Designing a minibinder against a Sphingosinithalassobacter DUF4304 protein

The surface our binder covers is a patch of strands and their connecting loops, bordered by helices, where aromatic side chains lie among charged groups and exposed backbone. It belongs to a DUF4304 domain-containing protein from Sphingosinithalassobacter. The structures and outcomes here all come from computation, and no experiment backs them.

Target sequence: MKSVEKNRIKSVARKIGFHDKGDFLVRARSKDIIAGLAIDGAPSSTYVWTFLLPAFDDLEFMHMSLGARVVNLATLEQPLEESLKDAWDAISPIRDAERLIAYLDAEGIGGEYAEWTRFICLIRLGKFDEAEGMLSSVKNLTAASIPQKLKEMDEFKSYGGWAAVQDLLVEWSSRTDQLVSGVPLEL

Starting minibinder, 65 residues: MKTKNIIIYEGRTIVLEADEDSSLSELIAQAMRQLGEDPDDLEIDPELLALIYDVWFAQAARGAR

In silico complex, binder last:
Amino acid sequence: MKSVEKNRIKSVARKIGFHDKGDFLVRARSKDIIAGLAIDGAPSSTYVWTFLLPAFDDLEFMHMSLGARVVNLATLEQPLEESLKDAWDAISPIRDAERLIAYLDAEGIGGEYAEWTRFICLIRLGKFDEAEGMLSSVKNLTAASIPQKLKEMDEFKSYGGWAAVQDLLVEWSSRTDQLVSGVPLEL
Amino acid sequence: MKTKNIIIYEGRTIVLEADEDSSLSELIAQAMRQLGEDPDDLEIDPELLALIYDVWFAQAARGAR
């Protein structure tokens, strides 16, 4: 039952320009942003979320923790294709690190990954004093990969300051590109 | 399999039973039912959602390893 629903969503999404990466339907890939829709199966229904991820994070996996839940397939009243288009239109303008921070603030998105995302966006934007000001809170984040990423970041910072950390983000971007191989990179 | 994960929201204790395979909407449904709210409602208080995200993300990260 869930696989039939997921395949229906994937089939419709492919027709309107999304690329399948498992349960993630990637629509935009820029130097700063990977974005699209995500399929989320639950006991009562299959849902669709928007997702946005910083392309310069060292991502272990795709996730929708910065997104919003926008479709409930069980109660859907308009055609699925129209719902997916509407969902994409809501986030499609968010294509760089500055707009991603503004989105997180405007939508009140919190949690550990949101805080991590703000932090690396500030570094990406060269707002180093603001990034420095976040270090005391960011060092307390406990999500599985953040401590390891902070350790690598501290090594770069100690050798070459914040400019070296910006270079690390470029290297992280190369690692993350593997999760979205085959999706066209926007200029 | 699943473990109990406690969040505190508006002075209320919510227990989320989660593992690395739990979907985000599954955890939302657990929380909403304990609050007496509609588990299928698309609108979720951002403060509540942030607490649920932290549980979900921690569990999902274990599964990715």
């Amino acid at each position: 039952m869930k696989s039939v629903e997921k395949n229906r969503i994937k089939s419709v999404a492919r027709k309107i320009g999304f690329h399948d990466k498992g349960d993630f339907l990637v629509r935009a890939r820029s130097k700063d942003i990977i974005a699209g829709l995500a399929i989320d199966g639950a006991p009562s229904s299959t849902y669709v979320w928007t997702f946005l991820l910083p392309a310069f994070d060292d991502l272990e996996f795709m996730h929708m923790s910065l997104g919003a839940r926008v479709v409930n397939l069980a109660t859907l009243e308009q055609p699925l294709e129209e719902s997916l288009k509407d969902a994409w239109d809501a986030i499609s303008p968010i294509r760089d690190a500055e707009r991603l921070i503004a989105y997180l603030d405007a939508e009140g998105i919190g949690g550990e990954y949101a805080e991590w995302t703000r932090f690396i966006c500030l570094i990406r934007l060269g707002k180093f004093d603001e990034a420095e000001g976040m270090l005391s809170s960011v060092k307390n984040l406990t999500a599985a990969s953040i401590p390891q990423k902070l350790k690598e970041m501290d090594e770069f910072k100690s050798y070459g300051g914040w400019a070296a950390v910006q270079d690390l983000l470029v290297e992280w971007s190369s690692r993350t590109d593997q999760l979205v191989s085959g999706v066209p990179l926007e200029l | 399999m699943k473990t109990k994960n406690i969040i505190i929201y508006e002075g209320r204790t919510i227990v989320l039973e989660a593992d690395e395979d739990s979907s985000l909407s599954e955890l939302i449904a657990q929380a909403m039912r304990q609050l007496g709210e509609d588990p299928d409602d698309l609108e979720i208080d951002p403060e509540l959602l942030a607490l649920i995200y932290d549980v979900w993300f921690a569990q999902a990260a274990r599964g990715a390893r």

The binder's first helix sits by target D40, Y47 and W49, a loop passes target R69, and the second helix runs from target W49 toward F61. Each variant carries one mutation in the binder and is compared with the best design so far.

Problem: What happens with F57→Y, in the second helix?

Solution: The variant scores above the starting design, and we carry Y57 forward. The phenylalanine lay against target F61, H63, Y113 and A143. Tyrosine keeps those neighbors and also reaches target A144. Its hydroxyl makes no identified hydrogen bond, so the benefit may come from filling the site more fully.

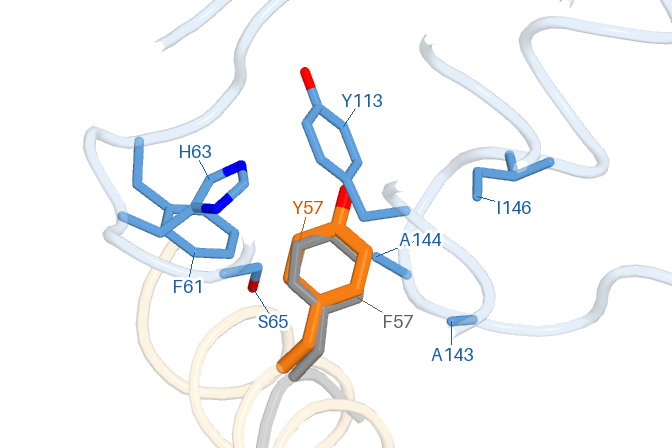
F57→Y among target F61, H63, Y113, A143 and A144, with the old side chain in gray, the new one in orange and target residues in blue. Dashes in these pictures mark polar contacts in a single prediction; the text follows the consensus of the predictions, so the two can differ.

Problem: Binder D54 lies almost a turn earlier on that helix. How does D54→H fare?

Solution: It brings a predicted loss. Aspartate rests against target G111 and E112 and hydrogen-bonds to the E112 backbone, despite their like charges. Histidine trades all this for contact with target A143, and binder Y53 loses its hydrogen bond to the target G67 backbone. Those bonds seem to be worth more than relief from repulsion.

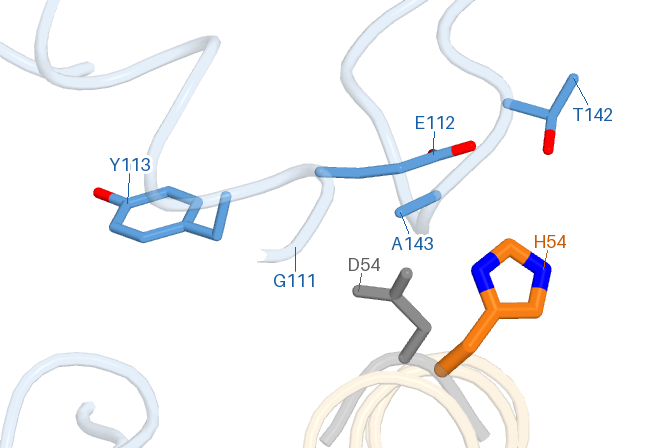
D54→H near target G111, E112 and A143.

Problem: What does D41→E do in the binder's loop?

Solution: The score is about level, so D41 stays. Both residues hydrogen-bond to target R69 through their own backbone, which probably explains why a longer side chain matters so little.

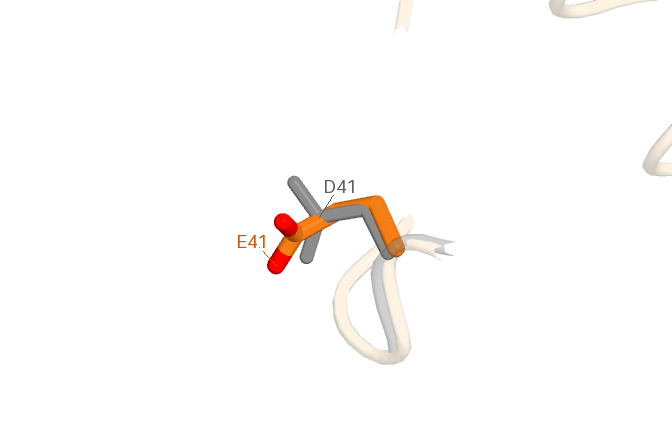
D41→E, with no target residue close enough to be drawn.

Problem: In the first helix, what follows from L24→F?

Solution: This variant scores below the best design so far. Phenylalanine meets target W49 and M64, as leucine does, but its neighbors shift. Binder P39 gains a backbone hydrogen bond to target R69, while binder S23 loses its bond to target D40, binder I28 leaves target R69, and binder Y53 leaves target W49. The bulkier ring appears to unsettle the fit around it.

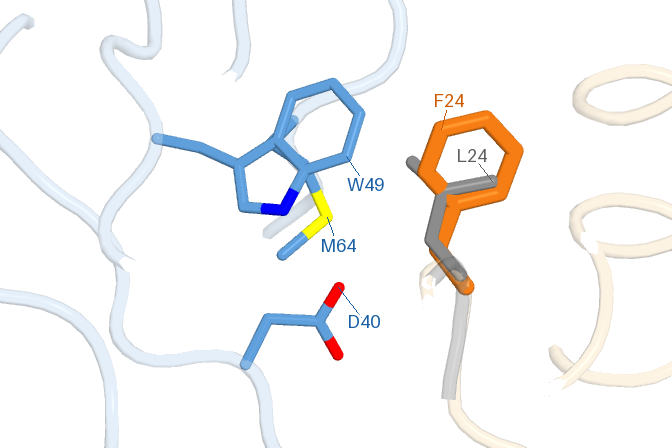
L24→F beside target D40, W49 and M64.

Problem: What should we expect of Y53→P, in the second helix?

Solution: The predicted loss is large. Tyrosine lies against target W49 and S65 and hydrogen-bonds to the G67 backbone, whereas proline keeps only the S65 contact. Proline also lacks the amide hydrogen that helical bonding needs, so it may strain the helix as well.

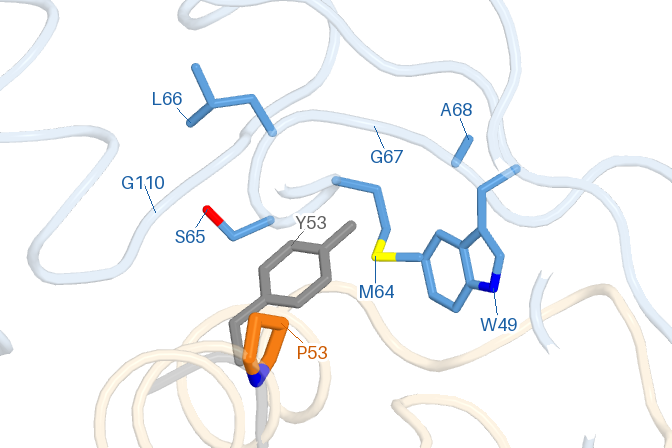
Y53→P near target W49, S65 and G67.

Problem: How does reversing a charge with D54→R turn out?

Solution: It scores below the best design so far. Arginine forms a salt bridge with target E112 and a hydrogen bond to target T142, but gives up aspartate's bond to the E112 backbone. Binder A50 also leaves target G110, and binder Y53 loses target W49 and G67. As with histidine, a larger residue seems to disturb the helix's seating, and the attractive charge does not make up for it.

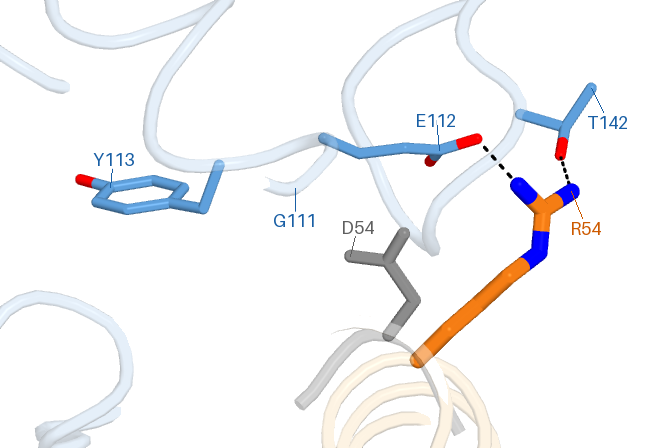
D54→R beside target G111, E112 and T142.

Problem: What is the effect of L24→D in the first helix?

Solution: The variant falls far below the best design so far. Aspartate still touches target W49 and M64, but it puts a charge against leucine's nonpolar partners and close to the like-charged target D40. Binder Y53 also loses its bond to target G67, and binder W56 leaves target M64. Repulsion and the cost of shedding water are both plausible causes.

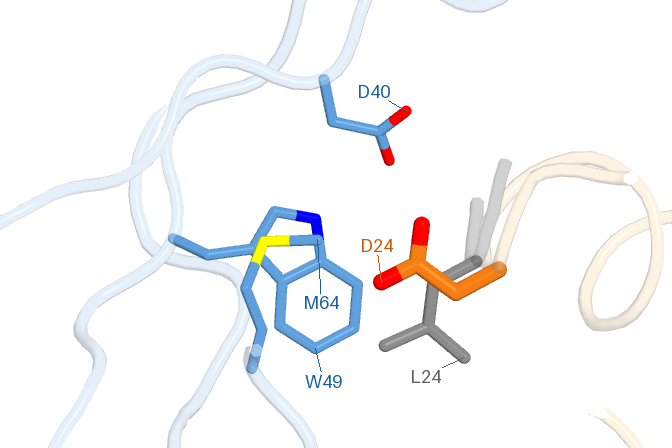
L24→D among target D40, W49 and M64.

Problem: One position along, what does S25→K give?

Solution: It gives a large predicted loss. Serine hydrogen-bonds to target D40 and R69 and nestles against target Y47, while its backbone also bonds to D40. With lysine, the binder cannot be placed reliably, so there are no new contacts to read. A long side chain may simply not fit here.

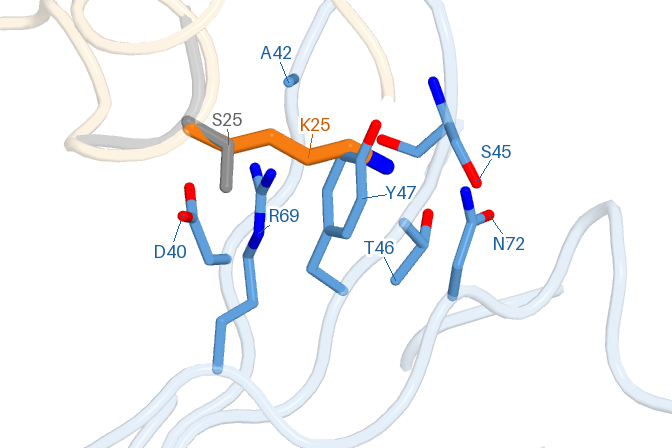
S25→K, laid onto the earlier design's pose, near target D40, Y47 and R69.

Problem: Late in the second helix, what comes of A61→G?

Solution: The score hardly moves, and we keep A61. Alanine's methyl group touches target F61 and A144, while glycine only grazes them and target E60. Binder D40 gains a backbone hydrogen bond to target N72. Either the methyl contributes little or that distant bond offsets its removal.

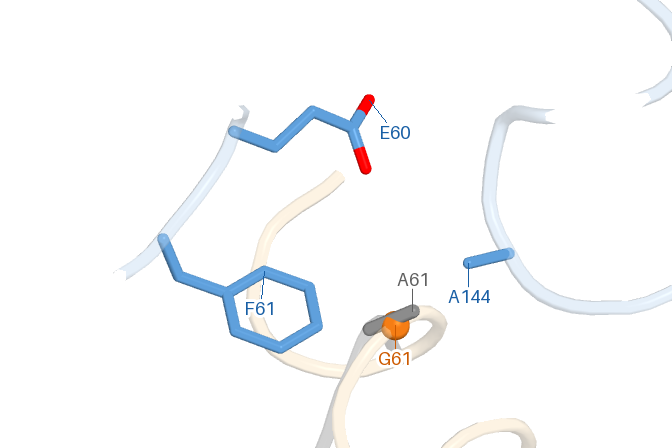
A61→G near target E60, F61 and A144.

Problem: How does Y57→M, in the same helix, compare?

Solution: Methionine scores below tyrosine. It retains target F61 and H63 but loses Y113, A143 and A144. A slim, flexible chain apparently cannot span both sides of this site as an aromatic ring does.

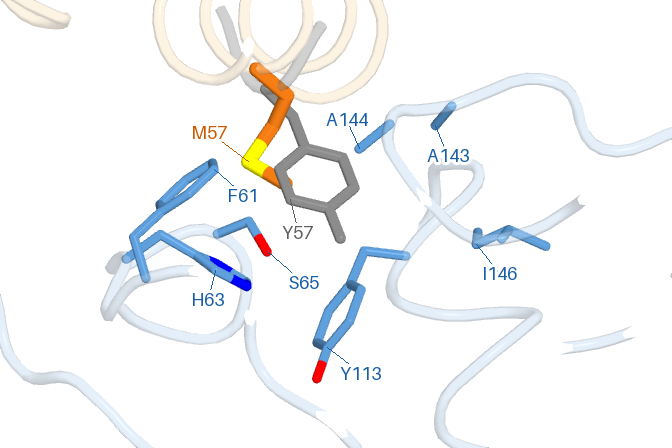
Y57→M among target F61, H63, Y113, A143 and A144.

Problem: A turn farther on, what is the result of A60→L?

Solution: The result is a predicted loss. Alanine and leucine both lie against target F61, so the extra bulk finds no new partner. The contacts do not explain the drop.

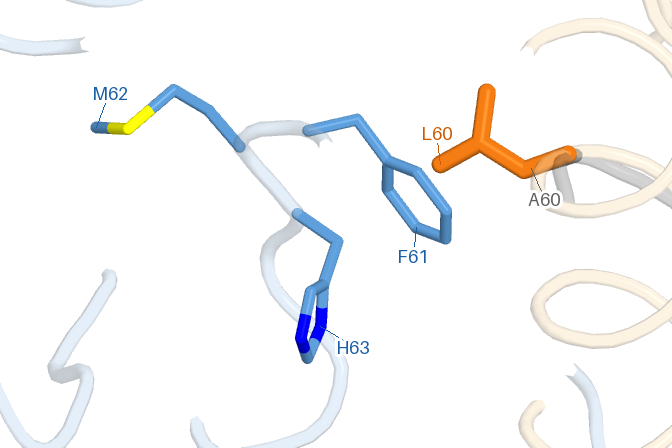
A60→L beside target F61, M62 and H63.

Problem: Back in the binder's loop, what happens with L42→A?

Solution: The score is essentially unchanged, and L42 remains. Leucine touches target Y47, R69 and V70, whereas alanine has no consistent partner. Binder I28 and D41 lose their hold on target R69 too. A contact can evidently appear in a model and add little to the predicted binding.

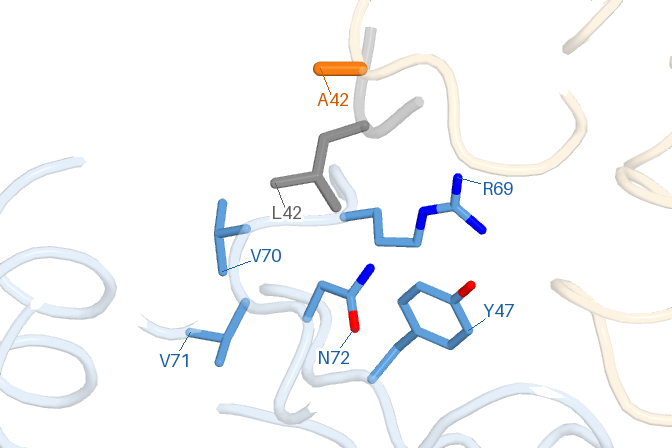
L42→A near target Y47, R69 and V70.

Problem: What does the isomer swap L49→I do in the second helix?

Solution: It scores below the best design so far. Both side chains merely brush target W49, so the contacts offer no explanation. Isoleucine branches nearer the backbone and suits a helix less well, which might contribute.

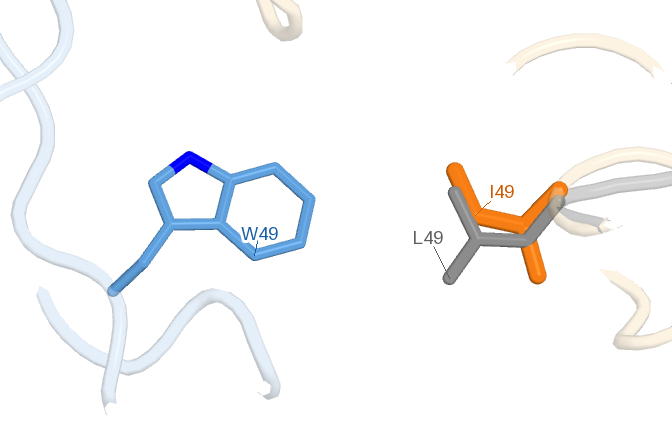
Binder L49→I beside target W49.

Problem: Next door, how does A50→L fare?

Solution: We get a large predicted loss. Alanine sits against target G110, and with leucine no trustworthy arrangement of the complex emerges. Glycine has no side chain, so the helix here approaches the target's backbone itself, probably leaving little room for more than a methyl group.

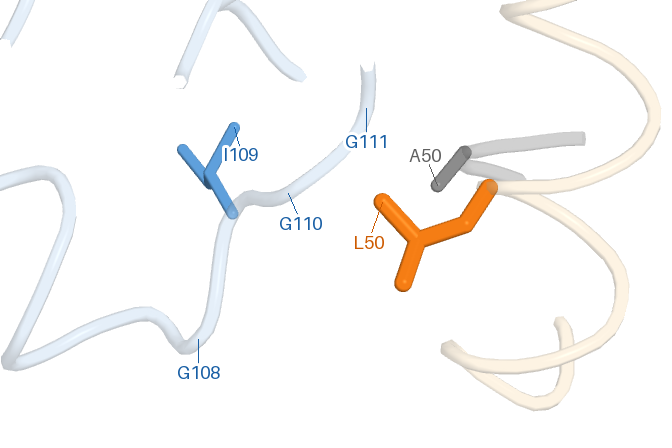
A50→L beside target G108, I109, G110 and G111.

Problem: What about L49→F, in the second helix?

Solution: This variant scores far below the best design so far. Where leucine skims target W49, phenylalanine presses against W49 and S65. Binder Y53 exchanges target W49 and G67 for target H63, and binder D54 leaves target G111. The ring seems to win its contacts by displacing its neighbors. Together with isoleucine, it suggests that this position is sensitive to shape.

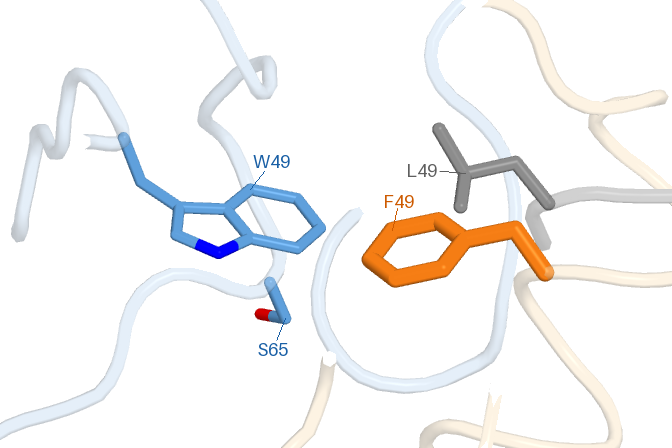
Binder L49→F near target W49 and S65.

Problem: A turn along the helix, what does Y53→K bring?

Solution: It brings a large predicted gain, and K53 joins Y57 in the best design so far. Lysine preserves tyrosine's contacts with target W49 and S65 and its hydrogen bond to the G67 backbone, then adds a bond to the S65 backbone. Its carbon chain can lie along a ring while its amino group donates to backbone carbonyls. That pairing, which proline cannot offer, likely suits this loop.

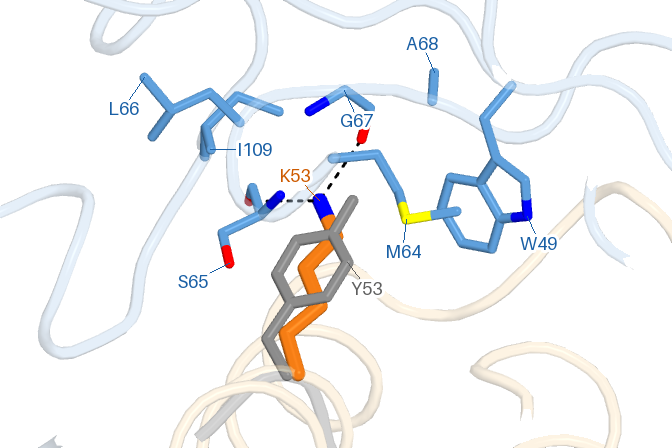
Y53→K among target W49, S65, L66 and G67.

Problem: With K53 in place, how does S25→K behave in the first helix?

Solution: Once more the predicted loss is large. This time we can inspect the contacts: lysine keeps the backbone bond to target D40 and lies against target S45 and Y47, but serine's side-chain bonds to target D40 and R69 vanish. Binder S23 loses its bond to target D40, and binder D40 its bond to target S44. This polar network appears to depend on a small residue at its center.

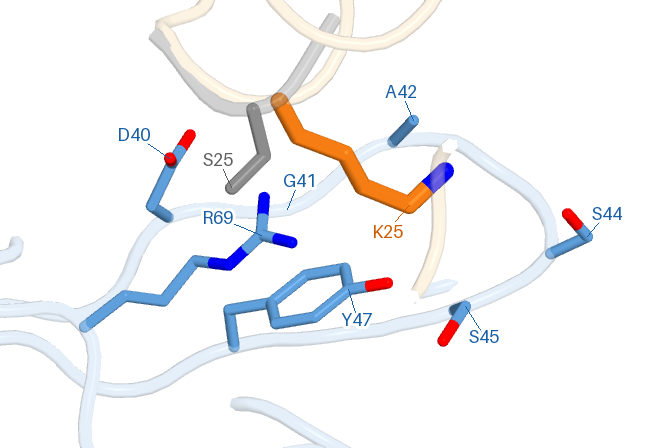
S25→K near target D40, S44, S45, Y47 and R69.

Problem: In the same helix, what does E26→D change?

Solution: The two designs score about alike, so E26 is retained. Either acid rests against target P43, and with aspartate binder S23 also touches target A42. Side-chain length seems to matter little here.

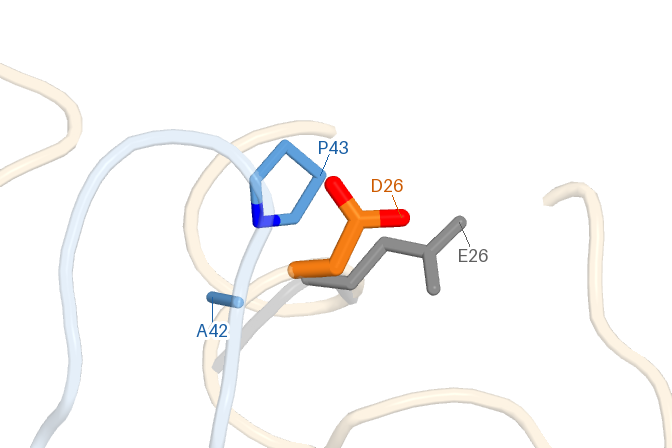
E26→D beside target A42 and P43.

The best design overall carries F57→Y and Y53→K. It scores far above the start, and its interface is predicted with confidence.

Final sequence: MKTKNIIIYEGRTIVLEADEDSSLSELIAQAMRQLGEDPDDLEIDPELLALIKDVWYAQAARGAR

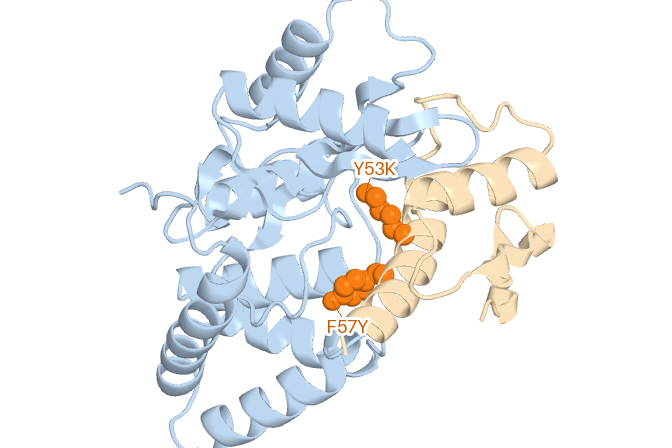
The final complex, with the target in pale blue, the binder in pale orange and the changed side chains, K53 and Y57, as orange spheres.

What, then, does this target want from a binder? Along the second helix, the predictions favor lysine at 53, lying against target W49 and bonding to the backbone of S65 and G67, and an aromatic ring at 57, with tyrosine the best tried, spanning target F61, H63, Y113, A143 and A144. They also favor a small alanine at binder position 50, facing target G110, and aspartate at 54, bonded to the target E112 backbone. In the first helix, they favor leucine at 24 against target W49 and M64, and serine at 25 linking target D40 and R69.

Binder positions 26, 41, 42 and 61 tolerate the substitutions tried, while 49 is best left as leucine. The predictions argue against added bulk at binder positions 24, 25, 49, 50, 54 and 60, an acid at 24 and proline at 53. They also discourage placing a positive residue at 25 or 54 merely because a target acid lies nearby.